# Tuning a nanobody against a DUF6933 domain-containing protein

The target, a DUF6933 domain-containing protein from Flavobacteriaceae (possibly a single domain of it): MTEIFTTKKLEKIIKKKIDSQTIELENIFGKWNASVLFIAKKKYLIFVNAKTFYSVIIPQFSTKDLDKISELFLENFHAQLNFEKISLDFDLLKQNIGELRFRQTDNDKKVTGIINYYISKIDYLKYDYEIFNSMVIREMTKKLNITPFKQLNWKLPNEVMSEIIKTTSV

The starting nanobody: EVQLQASGGGLVQPGGSLRLSCAASGISVSRTSMSWYRQAPGKQREVVATITRRGLIIYQDSVEGRFTISRDMAKNTVYLQMNSLKPEDTAVYFCNAQDADEDGASYWGQGTQVTVSS

The site centers on a target loop, Glu130 to Asn133, flanked by helical residues including Tyr129, Met135, Val136 and Glu139. The nanobody meets it mainly through CDR2. Numbering is sequential along each chain, with no antibody scheme. Residues above 118 belong to the target, and lower numbers are the nanobody's unless marked otherwise.

All structures and binding outcomes here are computed predictions, not measurements.

## 1. S35R, I58W and Q98M

Ile58 in CDR2 rests against Tyr129, Met135, Val136 and Glu139. Ser35 in CDR1 grazes Ile131 and Asn133, and Gln98 in CDR3 leans on Ile131. What happens when all three change?

Result: The calculation strongly disfavors the variant and gives no reliable pose. Arginine or tryptophan may crowd the interface, but no mutation can be singled out.

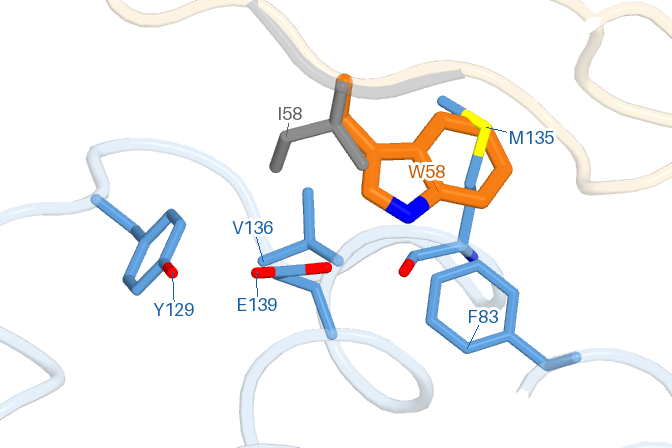
I58W, laid onto the earlier pose, with the old side chain gray, the new one orange, and target residues including Tyr129, Met135 and Val136 blue. Here and below, any dashes link polar atoms that lie close in one sampled model; only those that persist from model to model count as bonds in the text.

## 2. I58Y and Q98V

How does the design respond to tyrosine on Ile58's helical patch and valine where Gln98 meets Ile131?

Result: It is inferior by the score, and its placement is uncertain. The ring may fit poorly, or valine may be too short.

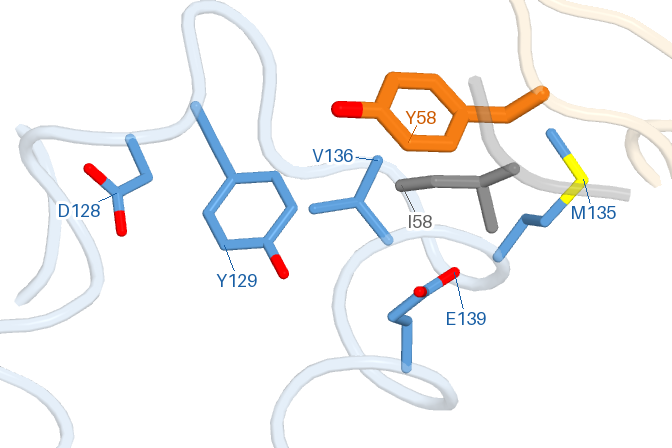
I58Y beside target Tyr129, Met135, Val136 and Glu139.

## 3. I58L

Leucine matches Ile58 in size but branches farther from the backbone. Does that matter to the patch around Met135?

Result: The score is essentially unchanged, so the starting design stays. Leu58 gives up Tyr129 but keeps Met135, Val136 and Glu139, which apparently suffices.

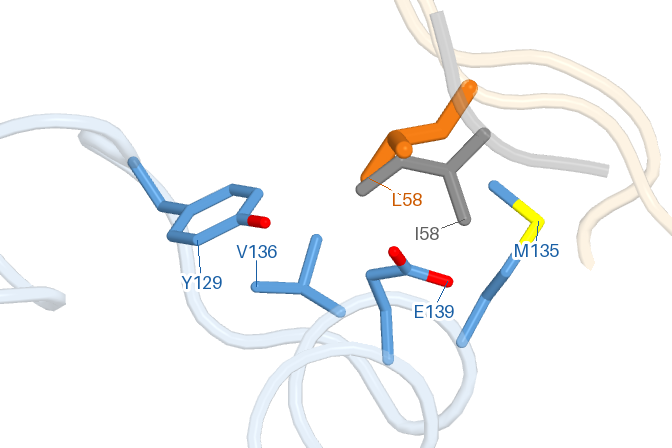
I58L against target Tyr129, Met135, Val136 and Glu139.

## 4. T52A, Y59F and G104Y

In CDR2, Thr52 brushes Glu130, while Tyr59 skims target Phe83 and Met135. Gly104 in CDR3 has no steady partner. What comes of trimming the first two and enlarging the third?

Result: The calculation has no real preference, and the mutations are not kept. Ala52 meets Tyr129, and Tyr104 reaches target Ala40, Glu130 and Phe132. Lost hydrogen bonds, from Ser33 to Glu130 and from Arg54 to the Tyr127 backbone, may offset these gains.

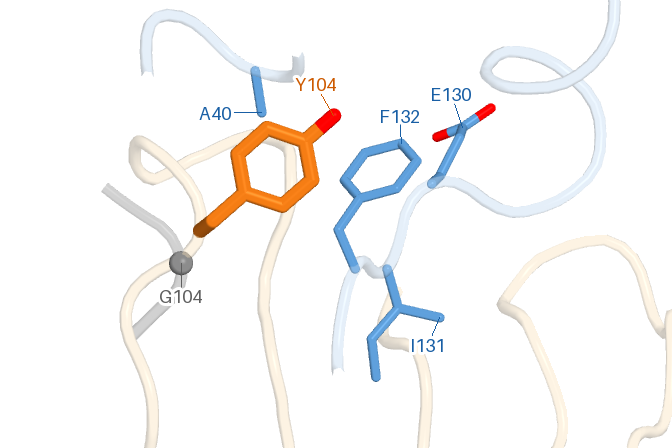
G104Y with target Ala40, Glu130, Ile131 and Phe132.

## 5. S35I, T52Y and R53Y

Ser35 and Thr52 touch the target loop lightly, whereas Arg53 in CDR2 holds Glu130 through a salt bridge and a backbone hydrogen bond. How do bulky, uncharged replacements fare?

Result: They are far inferior by the score, with no dependable pose. Crowding and the loss of positive charge near Glu130 are both plausible causes.

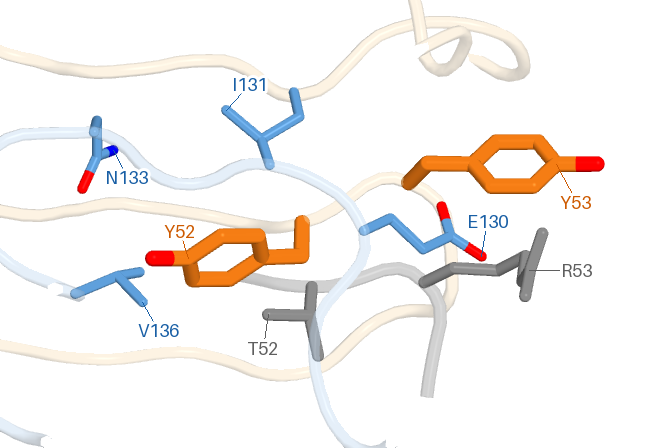
T52Y and R53Y near target Glu130, Ile131, Asn133 and Val136.

## 6. L56K

Leu56 in CDR2 lies against Tyr129. What does a positive charge do here?

Result: The variant scores about level with the start and is set aside. Lys56 still lies on Tyr129, probably using its hydrocarbon stem. Salt bridges appear from Arg54 to Asp128 and from Glu64 to target Lys85, without evident benefit.

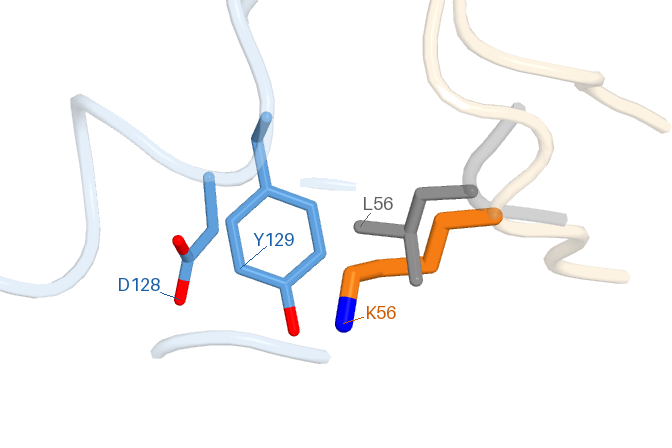
L56K beside target Asp128 and Tyr129.

## 7. S33I, I58L and Y59Q

Ser33 in CDR1 hydrogen-bonds to Glu130 and touches Ile131. What if it becomes isoleucine while Ile58 and the peripheral Tyr59, both near Met135, also change?

Result: This combination is heavily disfavored by the calculation and cannot be placed reliably. Since I58L alone is neutral, suspicion falls on Y59Q or on S33I, which puts bulk where a hydroxyl meets the loop.

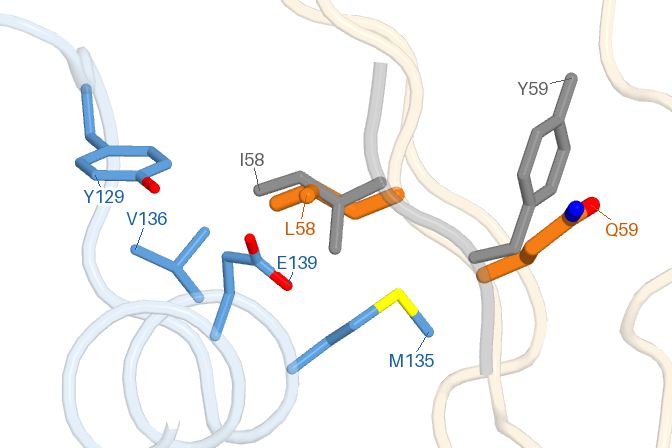
I58L and Y59Q with target Tyr129, Met135, Val136 and Glu139.

## 8. S35F and E102D

Ser35 only just reaches Ile131 and Asn133, and Glu102 in CDR3 makes no lasting contact. What follows from a ring at 35 and a shorter acid at 102?

Result: By the score the variant is far inferior, and no clear pose emerges. Every variant enlarging Ser35 has fared badly, suggesting limited room, though none changes it alone.

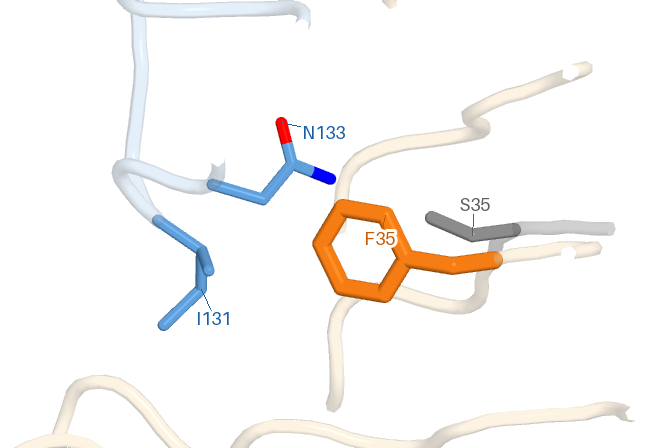
S35F next to target Ile131 and Asn133.

## 9. I58A

Ile58 spans Tyr129, Met135, Val136 and Glu139. What is the effect of cutting it back to a methyl group?

Result: The calculation strongly disfavors this single mutation, and the pose becomes uncertain. Given that leucine is tolerated, the patch probably needs more hydrophobic coverage than alanine supplies.

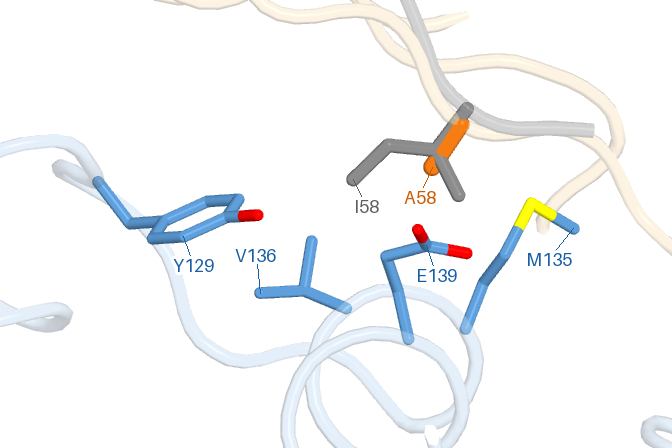
I58A facing target Tyr129, Met135, Val136 and Glu139.

## 10. S33Q, L56Q and E102D

Ser33 bonds to Glu130, Leu56 contacts Tyr129, and Glu102 has no regular partner. How do two glutamines and an aspartate compare?

Result: They are inferior by the score and yield no trustworthy pose. Glutamine may be too long for position 33, although the other mutations could contribute.

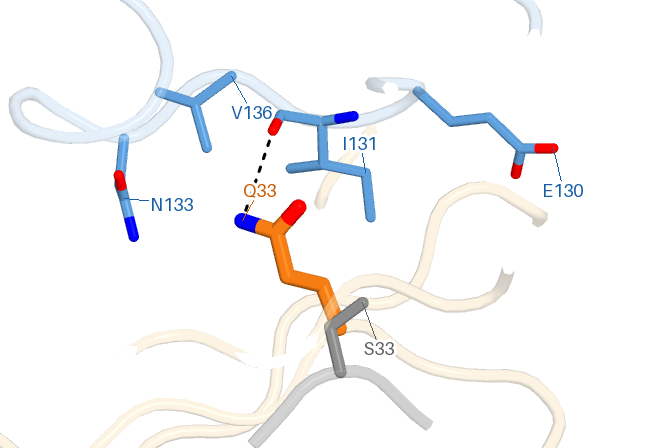
S33Q near target Glu130, Ile131, Asn133 and Val136.

## 11. S33G, I58L and G104Y

This variant removes the Ser33 side chain that bonds to Glu130, reshapes Ile58 on the helical patch, and gives the unengaged Gly104 a ring. What is the net effect?

Result: The calculation favors it, and it becomes the best design so far. Gly33 bonds to Glu130 through its backbone, Leu58 covers Met135, Val136 and Glu139, and Tyr104 lies against target Ala40, Glu130 and Phe132. Gln98 gains a hydrogen bond to the Phe132 backbone, and salt bridges join Arg54 to Asp128 and Asp103 to target Lys41. Glycine may let the target loop approach while tyrosine widens the interface, but the credit cannot be divided.

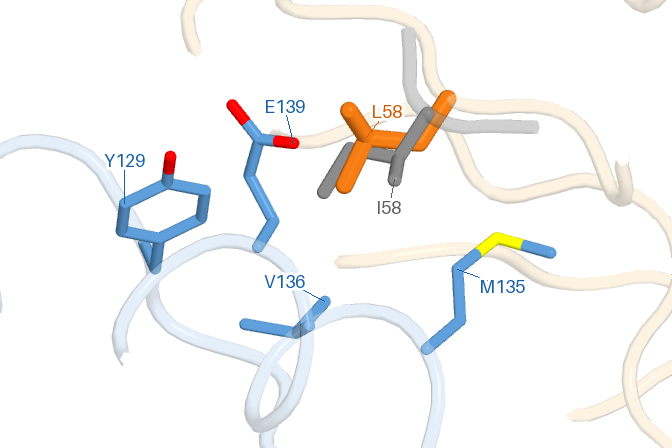
I58L among target Tyr129, Met135, Val136 and Glu139.

## 12. G33H, N96T and A100D

Gly33 now bonds to Glu130. In CDR3, Asn96 grazes Ile131 and Ala100 rests on Glu130. How does the loop receive histidine, threonine and aspartate?

Result: The variant is far inferior by the score, without a credible pose. Histidine may obstruct the loop, and Asp100 may repel Glu130.

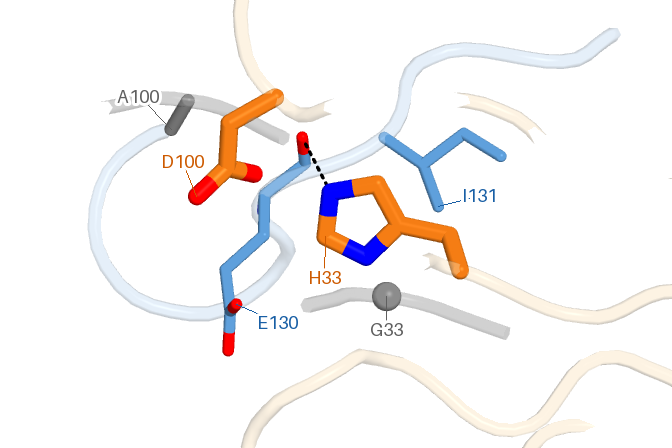
G33H and A100D beside target Glu130 and Ile131.

## 13. T52A

In the best design so far, Thr52 sits against Tyr129. What does shrinking it do?

Result: Alanine is superior by the score and is carried forward. It keeps the Tyr129 contact, while Arg53 gains a backbone-to-backbone hydrogen bond with Tyr129 and a salt bridge with Glu130. The backbone bonds from Gly33 and Arg53 to Glu130 disappear, as does Arg54's salt bridge. The smaller residue may let CDR2 settle closer, although variant 4, which includes it without gain, suggests that context matters.

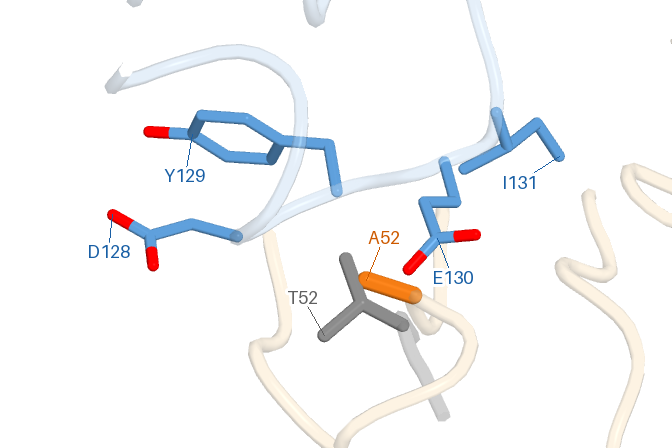
T52A with target Asp128, Tyr129, Glu130 and Ile131.

## 14. T32V and Y59F

Thr32 in CDR1 has no stable contact, and Tyr59 merely brushes Met135. Does removing their hydroxyls make a difference?

Result: The calculation rates the two designs about equally, so neither mutation is kept. Both positions remain peripheral, which may explain the tie, although Arg53 loses its backbone bond with Tyr129.

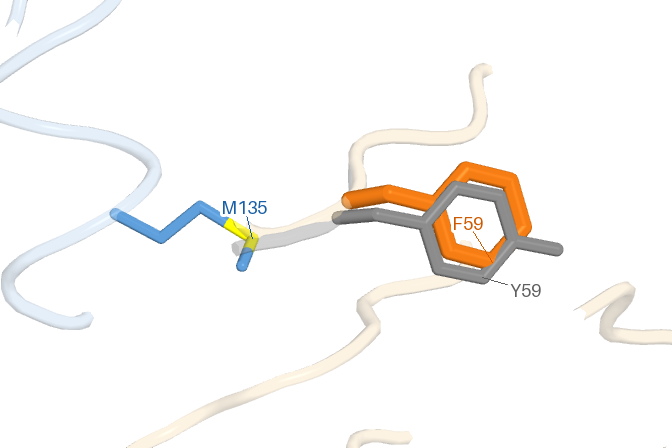
Y59F near target Met135.

## 15. L56E and I57T

Leu56 leans on Tyr129, while its CDR2 neighbor Ile57 has no steady target contact. What happens when both become polar?

Result: The pair is favored by the calculation and joins the best design so far. Glu56 stays against Tyr129, hydrogen-bonds to it and forms a salt bridge with Lys143, apparently outweighing the like charge of nearby Glu139. Lysine, tried in variant 6, could not make that bridge. In CDR1, Thr32 now bonds to the Glu130 backbone, and Gly33 pairs backbone to backbone with Tyr129 and Glu130. A contribution from I57T cannot be excluded.

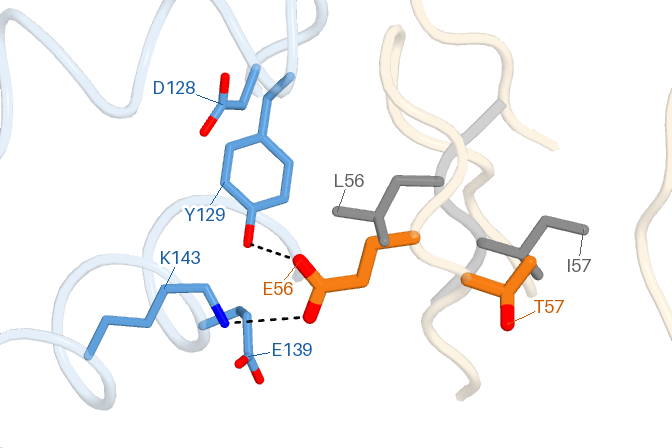
L56E and I57T with target Asp128, Tyr129, Glu139 and Lys143.

## 16. G33K and E56L

Gly33 pairs with the target backbone, and Glu56 engages Tyr129 and Lys143. What if lysine goes in near Glu130 and leucine returns to 56?

Result: The calculation sharply disfavors the variant and leaves its pose unresolved. Leucine cannot make Glu56's polar bonds, but earlier designs dock with it, so bulk at 33 is the likelier reason for losing the pose.

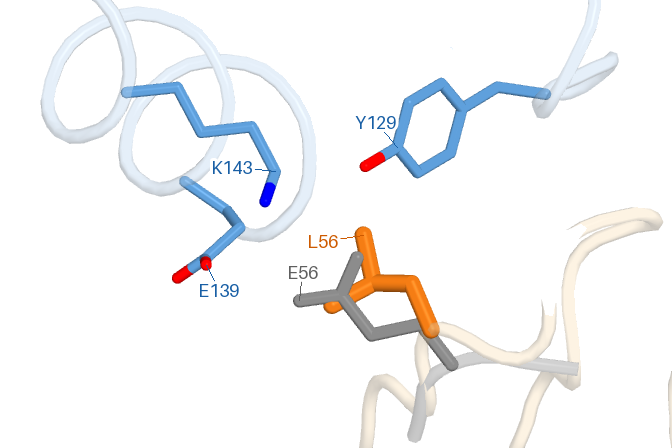
E56L beside target Tyr129, Glu139 and Lys143.

## 17. L58V and Y104S

Leu58 covers Met135, Val136 and Glu139. Tyr104 contacts target Ala40 and Phe132 and hydrogen-bonds to Glu130. How do smaller residues perform?

Result: They are far inferior by the score, although a pose remains. Val58 reaches Tyr129 but loses Val136, Ser104 has no steady contact, and Thr32 and Gly33 lose their bonds to the target backbone. Reduced packing at either position may shift the whole interface.

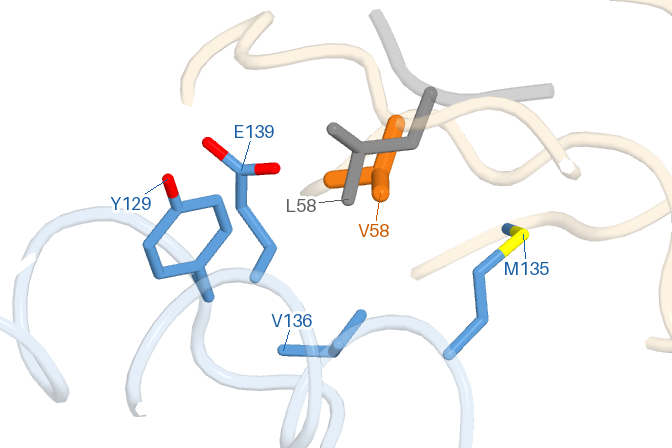
L58V against target Tyr129, Met135, Val136 and Glu139.

## 18. T32V and L58I

Thr32 bonds to the Glu130 backbone, and Leu58 sits on the helical patch. What do two swaps that preserve size bring?

Result: The variant is strongly disfavored by the calculation. Ile58 keeps the patch and adds Tyr129, but Val32 makes no lasting contact and Gly33's backbone pairing is gone. T32V is tolerated in variant 14, where Thr32 has no bond to the target to lose, so its hydroxyl has probably become important since. L58I may share the blame.

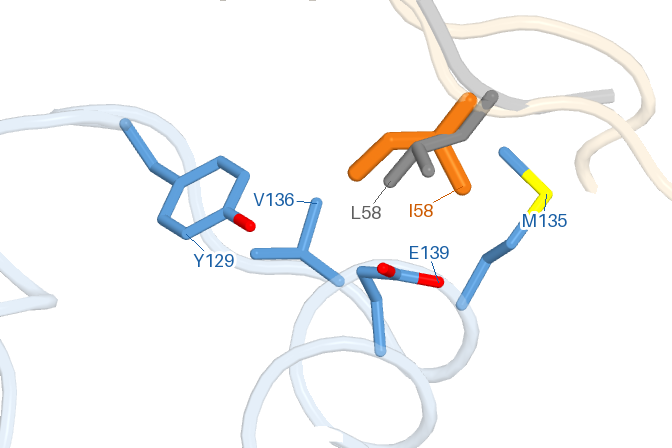
L58I with target Tyr129, Met135, Val136 and Glu139.

## The final design

The overall best is variant 15: EVQLQASGGGLVQPGGSLRLSCAASGISVSRTGMSWYRQAPGKQREVVATIARRGETLYQDSVEGRFTISRDMAKNTVYLQMNSLKPEDTAVYFCNAQDADEDYASYWGQGTQVTVSS

It carries S33G, T52A, L56E, I57T, I58L and G104Y. It is far superior to the start by the score, and its interface is predicted with confidence.

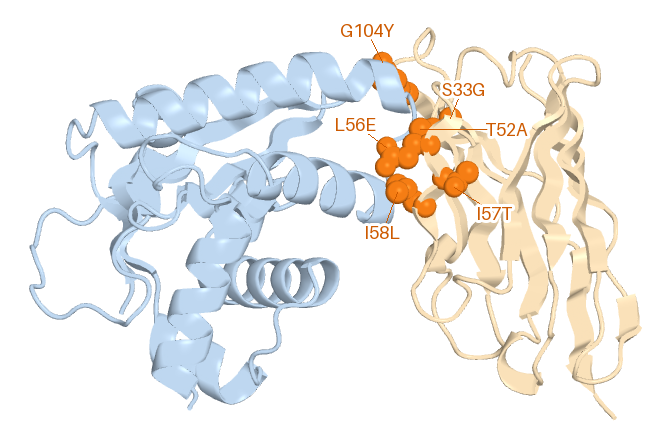
The final complex, with the target pale blue, the nanobody pale orange and side chains that differ from the start as orange spheres.

## What this target wants

The predictions favor a binder that hydrogen-bonds to the target backbone from Tyr127 to Glu130, here through Thr32, Gly33, Arg53 and Arg54. A hydroxyl at 32, glycine at 33 and alanine at 52 appear to suit that close approach.

On either side, they favor a medium aliphatic residue such as leucine at 58, covering Met135 and Val136, and tyrosine at 104, reaching target Ala40 and Phe132. Ser35 and Thr50 offer hydroxyls to Asn133, and Gln98 bonds to the Phe132 backbone. Complementary charges complete the modelled interface: Glu56 with Lys143, Arg54 with Asp128, Asp61 with target Lys85 and Asp103 with target Lys41.

The predictions disfavor alanine at 58. On the less certain evidence of combined mutations, they also argue against bulky residues at 33 or 35, aromatic rings at 52, 53 or 58, shrinking Tyr104, and removing Thr32's hydroxyl once it has a partner.